Side-chain swaps in an antibody Fv against a glutaredoxin family protein

Our target is a glutaredoxin family protein, or possibly one domain of it: MVNAMASLTLYGRAWCHLCDDMRTALAPLLAEYGAQLEVIDIDADPSLEARYNDWVPVLVHEGVELCHYHLDEARVRAALAGHHATPPR

Our starting binder is an antibody Fv: VH: QVQLVQSGAEVKKPGSSVKVSCKASGGTYNIRNVGWVRQAPGQGLEWVGSVKDSRGGANYARKFQGRVTITADKSSNIAYMELTSLRFEDTAVYYCARFLFRMIITDDDILFIYFGVWGQGTTVTVSS VL: QSALTQPPSASGSPGQSVTISCTGTYNDIGRYDSVSWYQQHAGKVPKLMIFEVNKRASGVPDRFSGSKSGNTASLTVSGLQAEDEADYYCSSATNTDFPEVFGGGTKLTVL

Computed backbone of the complex, before any changes:
């Protein structure tokens, strides 16, 4: 990617209400920062399912969890503004 | 190994109903990602609908709206497809299949869906 | 609501390459990399071969490949073998309503 376009990863499931809510809350932030979101079905990979089953949706940036269950807007803004992701609270 | 095992063959009269079951077993498979595809004799594959969530939601192909109900019971790992007001044209093999997805969201949502695991099929014959 | 168009048949001799086409609309094929290909031997259940246009499912030999140009997706079977004789279906799912659309199928005969 030219200009190191920011990319977030959402580990989720098909037909997951909390996953849908997090995607909806992310949409204006993605647009504001020109970032993309990849949504990965954890059921496609047994290791992802084992790791994330009890935590979905899990939002990750550059290998670091920003939040799970519900969006943490402040952490997402900090990560997208070019800072490294901060640890989850 | 994830497996999908379907209920046995059915012979039904026009105007009646059929309910086909699909049980998932093996691994940590979750029945939420099951869709139903049918194949009439000598014909191609036709999507019927898919479980949307375990609370009773589903998506249906337009031609089946109002006649099909797809449900899933997460506790037993069984999905069901019930088709009512059966017609001769509903004679087909009915498959359940597990779908997987990936989505990329930028300016547009990009959705990928594919069926990686298939049940053995259930033959439904509608005859008088 | 849209249909995917495949040729009803295709054929080739052992060792040759055969390409099966799947044509749809911009929304079905051209816009997204959402096409999958399924193989079905006579009397057997379908098997996923290719997903996301060009990715092989686990255990599928690399002589099966997929591609797309415009609104047409293609499945290519190289080094054709007798066991490749089967029906082949393309499919696509769009981002609205999540409907799955299948092509009409192509019967591949190995001469």

H: marks the binder's heavy chain and L: its light chain, and residues without a prefix belong to the target. Numbering runs sequentially along each chain, not by an antibody scheme. Every structure and binding outcome here is a model prediction, and experiments might show something different.

Let's look at the site. A target strand runs from Gln36 to Asp41, with the Arg13–Trp15 loop nearby and helical Asp43 and Ala44 just beyond. The heavy chain's third binding loop, CDR-H3, lies along that strand, making backbone hydrogen bonds to Leu37, Val39 and Asp41 and a salt bridge from H:Arg102 to Glu38. In CDR-H1, H:Asn33 hydrogen-bonds to Asp41, while H:Arg32 sits near the like charge of Arg13.

Design 1. We begin with H:p.Phe99His in CDR-H3, where the phenylalanine only grazes Asp41. The binder bearing it is predicted to stick far worse than the starting design, and no reliable pose emerges. So faint a contact doesn't explain that; perhaps the hydrophobic ring supports the loop in a way polar histidine cannot.

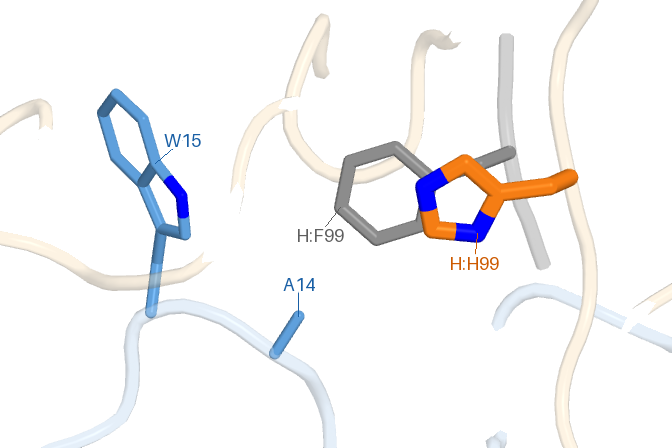
H:p.Phe99His near Ala14 and Trp15, with the old side chain gray, the new one orange and target residues blue. Only one of the repeated predictions is pictured each time, with dashes for its possible hydrogen bonds; some don't hold up in repeat predictions, and the text doesn't count them.

Design 2. Next come H:p.Asn33Ala, H:p.Lys52Arg and H:p.Leu111Pro. Of the old residues, only H:Asn33 has a steady contact, its hydrogen bond to Asp41. If you make these swaps, predicted binding goes down, and the pose becomes uncertain. Alanine cannot supply that bond, but proline could also distort CDR-H3, so we can't assign the blame.

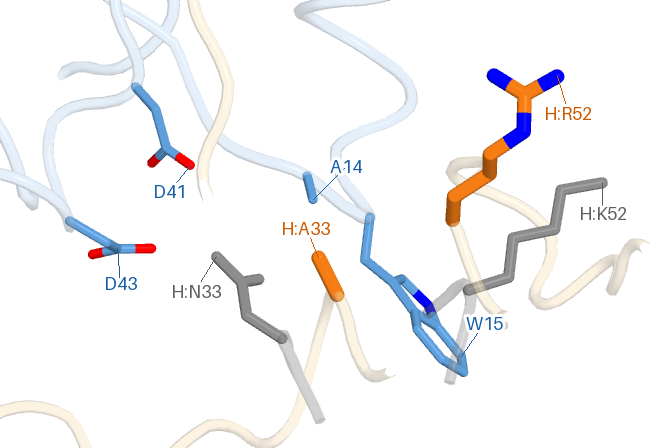
H:p.Asn33Ala and H:p.Lys52Arg with Ala14, Trp15, Asp41 and Asp43.

Design 3. Here we combine H:p.Thr28Asp, H:p.Asn33Leu and H:p.Lys52Tyr, again replacing the Asp41 partner and two residues without steady contacts. Judged against the starting design, the set confers greatly diminished predicted binding, with no dependable pose. Leucine offers a carboxylate no hydrogen bond, which may matter, though the other swaps cloud the reading.

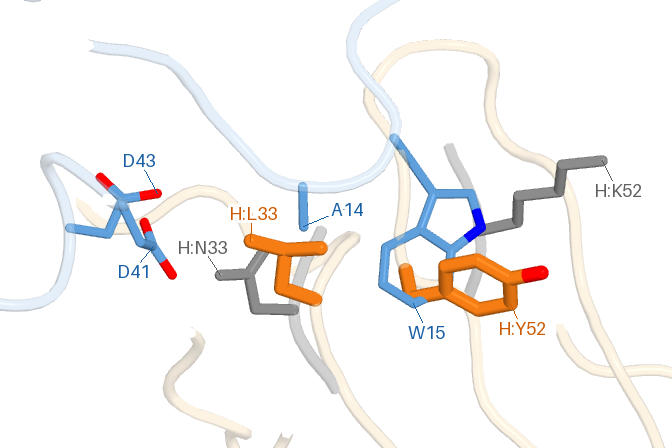
H:p.Asn33Leu and H:p.Lys52Tyr overlaid on the earlier pose, with Ala14, Trp15, Asp41 and Asp43.

Design 4. Now H:p.Asn33Met alone replaces the amide that bonds to Asp41. In the predictions, it underperforms the starting design by a wide margin, and the binder cannot be placed confidently. With the position isolated, we can infer that Asp41 favors a compact hydrogen-bond donor here.

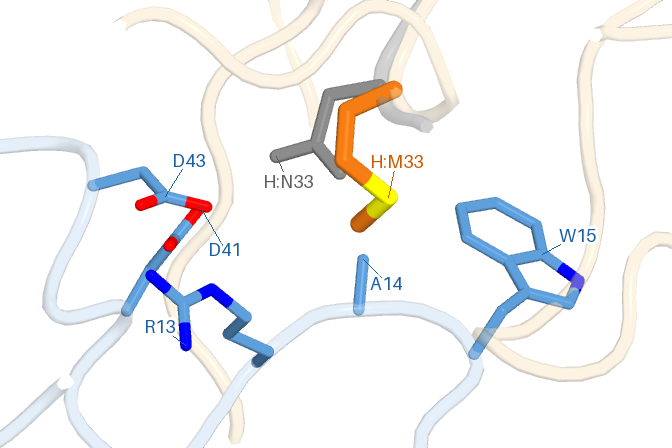
H:p.Asn33Met overlaid on the earlier pose, with the Arg13–Trp15 loop, Asp41 and Asp43.

Design 5. H:p.Tyr114Arg changes a CDR-H3 residue that has no steady target contact. With it installed, the model expects a superior binder, and this becomes the best design so far. The arginine merely brushes Ala44, which explains little. Its positive charge may suit the acidic neighborhood of Asp41 and Asp43, though no salt bridge appears.

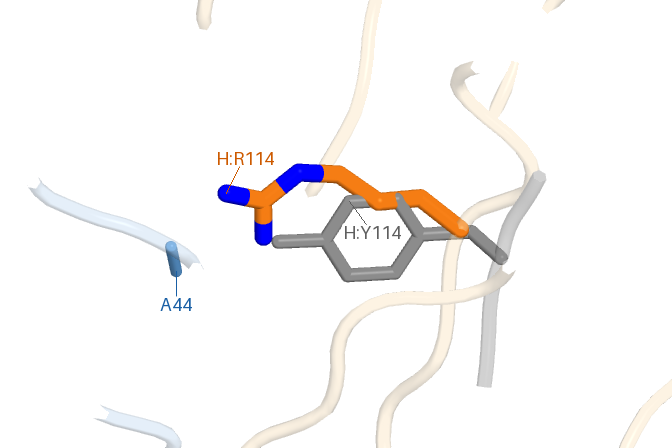
H:p.Tyr114Arg beside Ala44.

Design 6. Building on that, we try H:p.Met103Val. The methionine rests against Val39, and their backbones are hydrogen-bonded. If this swap were made, binding would probably be severely compromised, and the model finds no convincing pose. A short, branched side chain may fail to fill the space that methionine reaches.

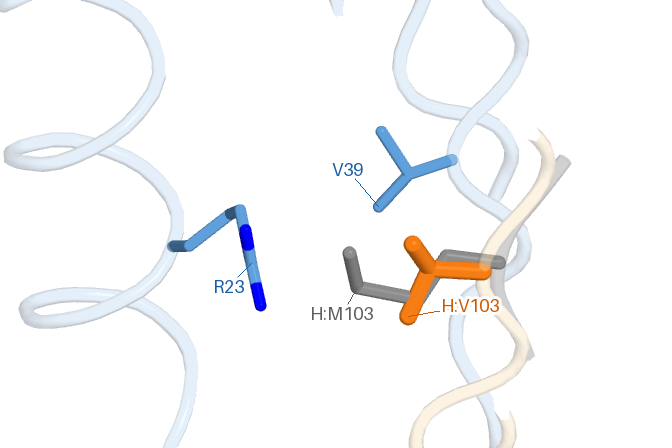
H:p.Met103Val with Arg23 and Val39.

Design 7. Take H:p.Arg32Pro, H:p.Ser54Phe and H:p.Arg114Gly together. In the best design so far, H:Arg32 lies against Arg13, Ala14 and Trp15; H:Ser54 touches Trp15, Cys16 and His17 and hydrogen-bonds to Asp20; and H:Arg114 skims Ala44. This binder is predicted to stick far worse, with no trustworthy pose. Proline restricts the backbone, phenylalanine replaces a small hydroxyl group with bulk, and glycine removes a charge; any could be responsible.

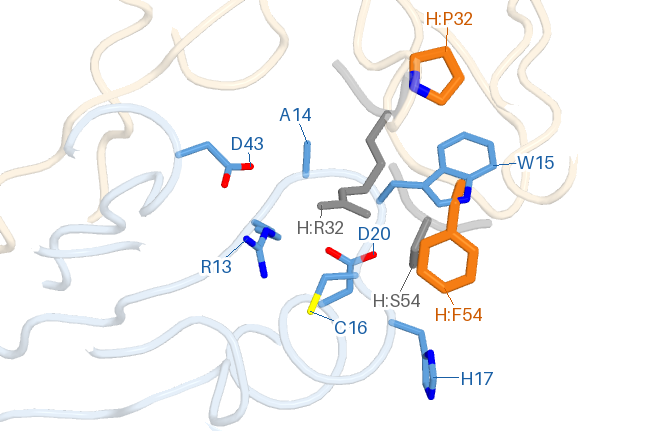
H:p.Ser54Phe and H:p.Arg32Pro overlaid on the earlier pose, with Arg13 through His17, Asp20 and Asp43.

Design 8. H:p.Leu100Val shortens a CDR-H3 side chain that sits against Asp43 and Ala44. Make this swap and computed binding goes up, so it joins H:Arg114 in the best design so far. Valine keeps those contacts and adds Asp41. Being smaller and well suited to an extended backbone, it may let the loop settle closer to the strand's end.

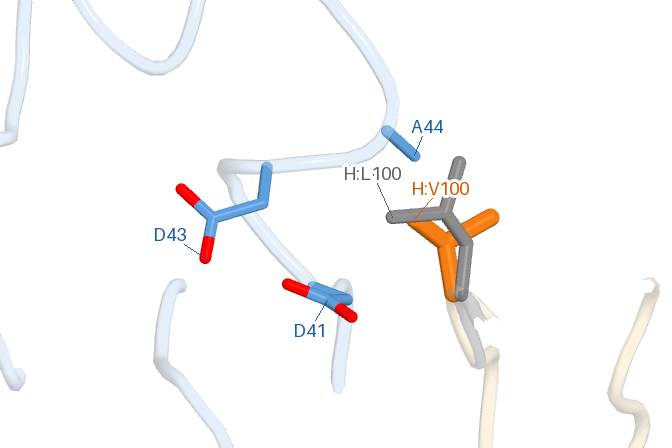
H:p.Leu100Val with Asp41, Asp43 and Ala44.

Design 9. H:p.Met103Phe puts a ring where methionine meets Val39. Judged against the best design so far, it confers much weaker predicted binding. Yet the backbone bond and packing with Val39 persist, and H:Arg102 gains packing against Glu38, so the contacts don't account for the drop. Since valine also fares badly, this spot may need methionine's slender, flexible shape.

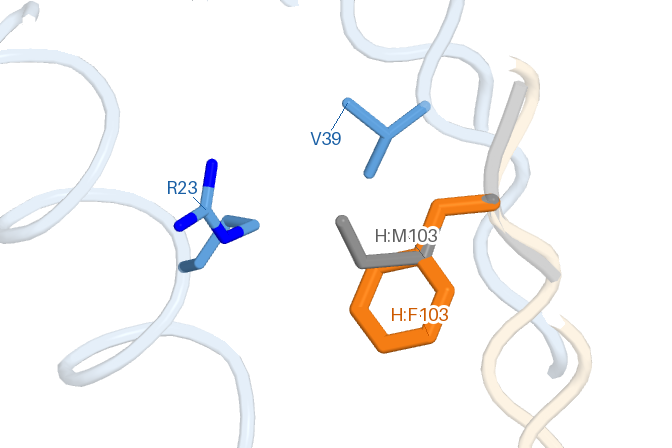
H:p.Met103Phe with Arg23 and Val39.

Design 10. Further along CDR-H3, H:p.Thr106Asn replaces a threonine that leans on Gln36. Its predicted binding roughly matches the best design so far, so we keep threonine. Asparagine retains the packing and adds a hydrogen bond to Gln36. At the edge of the site, that bond may simply replace one with water.

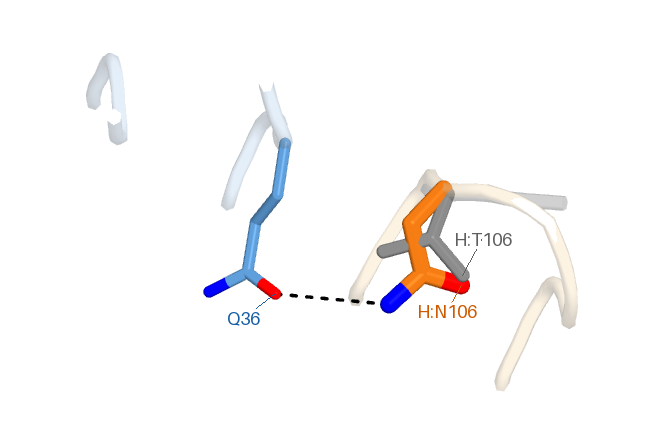
H:p.Thr106Asn beside Gln36.

Design 11. Now consider H:p.Thr28Lys, H:p.Asp53Val and L:p.Thr94Leu. Neither threonine has a steady contact, and H:Asp53, in CDR-H2, only grazes Trp15 and Asp20. With these installed, we get a superior binder in the model, and all three carry forward. H:Lys28 forms a salt bridge with Glu49. H:Val53 nestles against Ala14 and bonds backbone to backbone with Trp15, while L:Leu94 makes no steady contact. Trp15 also gains a backbone hydrogen bond with H:Lys52 and loses its packing with H:Ser54. Removing an acid near Asp20 and adding a base near Glu49 both make chemical sense, but we cannot divide the credit.

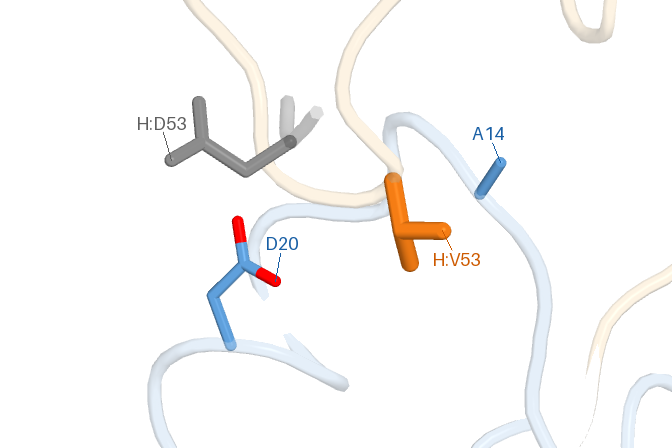
H:p.Asp53Val with Ala14 and Asp20.

Design 12. L:p.Asp33Tyr changes a CDR-L1 residue with no steady target contact. Binding would probably be about untouched, and we leave the swap behind. Tyrosine makes no lasting contact either. The H:Lys28 salt bridge and the H:Lys52 bond to Trp15 both disappear, which suggests that neither is essential.

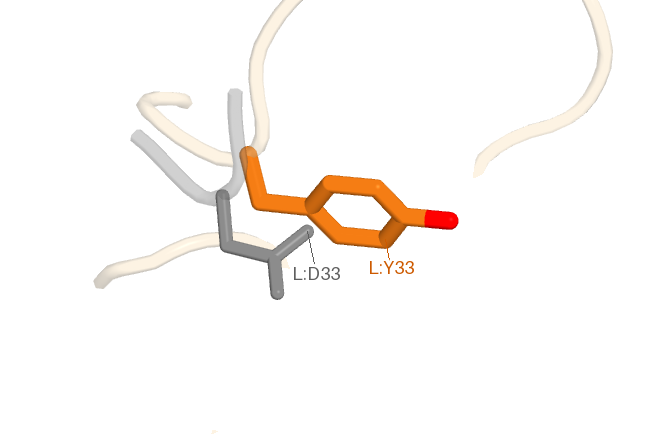
L:p.Asp33Tyr, with no target residue close enough to draw.

Design 13. H:p.Phe101Leu replaces a ring that contacts Arg13, Ala14, Val39 and Asp41, at a position whose backbone also bonds to Asp41. The binder bearing it is expected to stick far worse than the best design so far. Leucine barely reaches Val39, Ile40 and Asp41, and the bonding to Asp41 is gone; at Trp15, H:Arg32 gains a backbone bond and H:Lys52 loses one. The broad ring probably bridges the target's loop and strand, holding the binder's backbone in place.

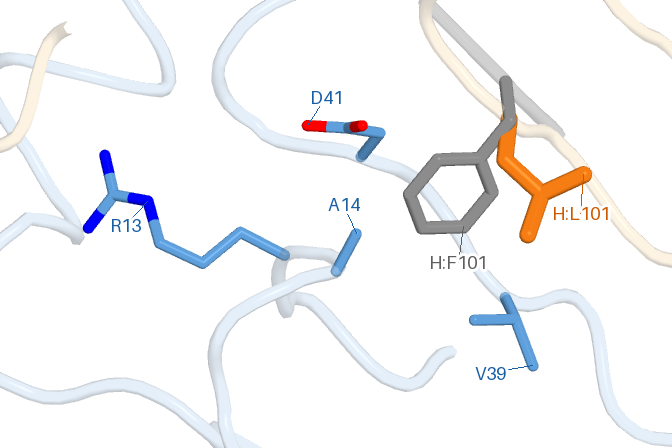
H:p.Phe101Leu with Arg13, Ala14, Val39 and Asp41.

Design 14. We combine H:p.Asn33Leu, H:p.Ile104Tyr and H:p.Thr106Met, whose old residues meet Asp41, Glu38 and Gln36, respectively. If you make these swaps, modelled binding falls steeply. The pose shifts, and none of the new residues holds a steady contact. The H:Lys28 salt bridge goes too, as does the packing of H:Val51 on Trp15 and H:Val53 on Ala14. Losing H:Asn33 could be enough, given design 4, so we can't judge the other two.

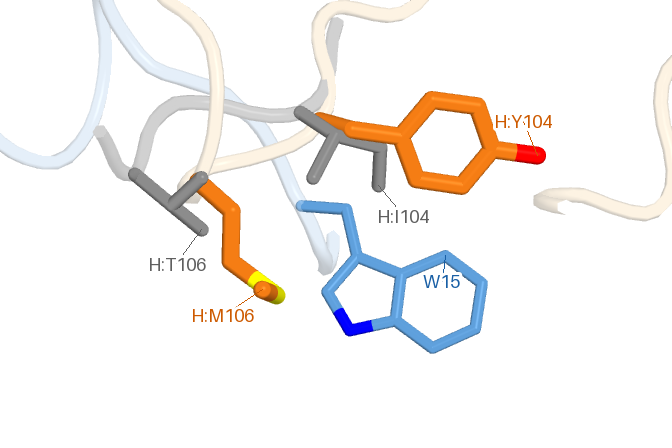
H:p.Ile104Tyr and H:p.Thr106Met, with the old binder overlaid on this design's pose and Trp15 drawn.

Design 15. H:p.Tyr29Asn removes a CDR-H1 ring that has no steady target contact. Judged against the best design so far, it confers little change in predicted binding, and tyrosine stays. Asparagine doesn't engage the target either, so this side chain seems to contribute little.

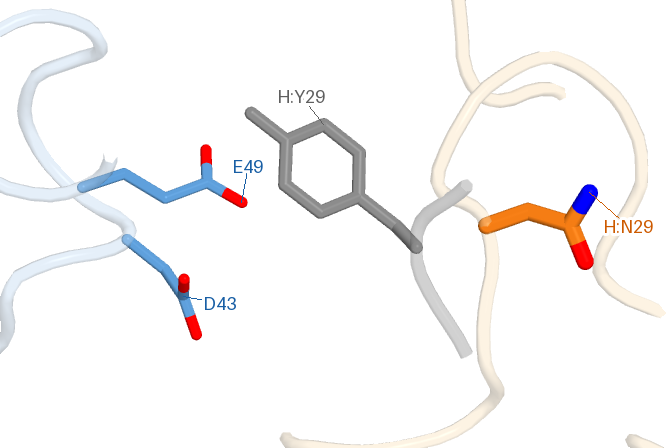
H:p.Tyr29Asn with Asp43 and Glu49.

Design 16. H:p.Val53Ile enlarges the residue that touches Ala14 and pairs with the Trp15 backbone. In the predictions it stands about level with the best design so far, and we retain valine. Isoleucine preserves both interactions, while H:Arg32 gains packing on Ala14 and framework H:Lys74 loses it on Trp15. Either branched hydrophobic side chain appears to fit.

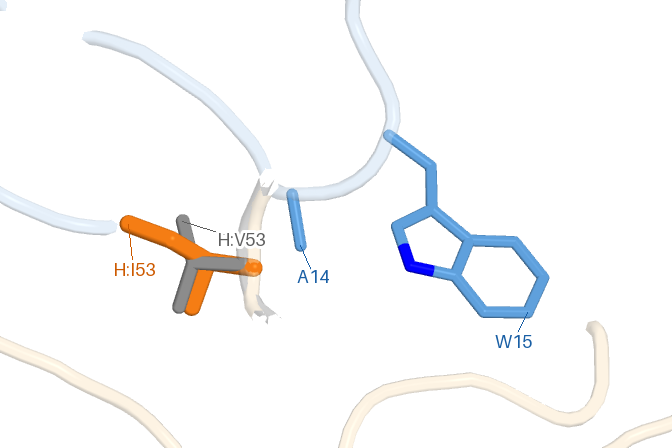
H:p.Val53Ile with Ala14 and Trp15.

Design 17. H:p.Ser54Ala removes the hydroxyl from a serine that now only brushes Asp20 and Arg23. With it installed, the model expects a roughly equivalent binder, so serine remains. Alanine makes the same faint contacts, though the H:Lys52 bond to Trp15 drops out. In this setting, the hydroxyl looks dispensable.

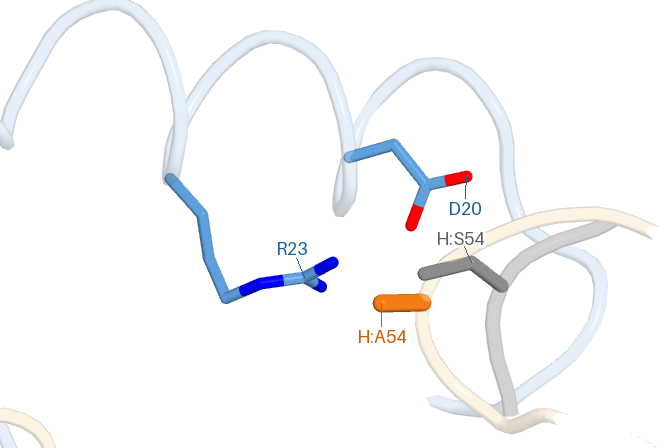
H:p.Ser54Ala with Asp20 and Arg23.

The overall best is design 11, carrying H:p.Thr28Lys, H:p.Asp53Val, H:p.Leu100Val, H:p.Tyr114Arg and L:p.Thr94Leu. It is predicted to bind far better than the start, with a confidently modelled interface.

Here is its sequence: VH: QVQLVQSGAEVKKPGSSVKVSCKASGGKYNIRNVGWVRQAPGQGLEWVGSVKVSRGGANYARKFQGRVTITADKSSNIAYMELTSLRFEDTAVYYCARFVFRMIITDDDILFIRFGVWGQGTTVTVSS VL: QSALTQPPSASGSPGQSVTISCTGTYNDIGRYDSVSWYQQHAGKVPKLMIFEVNKRASGVPDRFSGSKSGNTASLTVSGLQAEDEADYYCSSALNTDFPEVFGGGTKLTVL

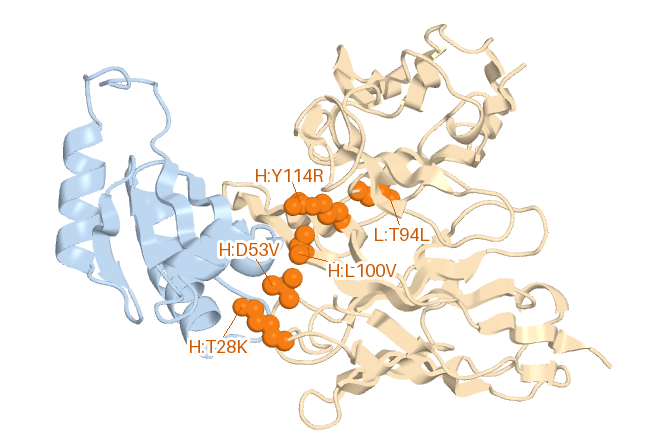
The whole final complex, with the target pale blue, the binder pale orange and side chains that differ from the start as orange spheres.

So what does this target want? The predictions favor a CDR-H3 that pairs its backbone with Leu37, Val39 and Asp41. They favor compact valine at H:100, an aromatic ring at H:101 spanning loop and strand, flexible methionine at H:103 against Val39, and the asparagine amide at H:33 for Asp41. H:Arg102, H:Ile104 and H:Ile105 complete the contact with Glu38 and Leu37, though none is tested alone.

Around that core, the predictions favor arginine at H:114 and, as part of a combined change, valine at H:53 against the Ala14–Trp15 loop and lysine at H:28 near Glu49. There is some latitude: isoleucine serves at H:53, asparagine at H:29 or H:106, alanine at H:54 and tyrosine at L:33, each without a clear predicted gain.

The predictions argue against trading H:Asn33 for a hydrophobic residue, shrinking H:Phe101 to leucine, putting valine or phenylalanine at H:103, or putting histidine in place of H:Phe99, even though that ring hardly meets the target.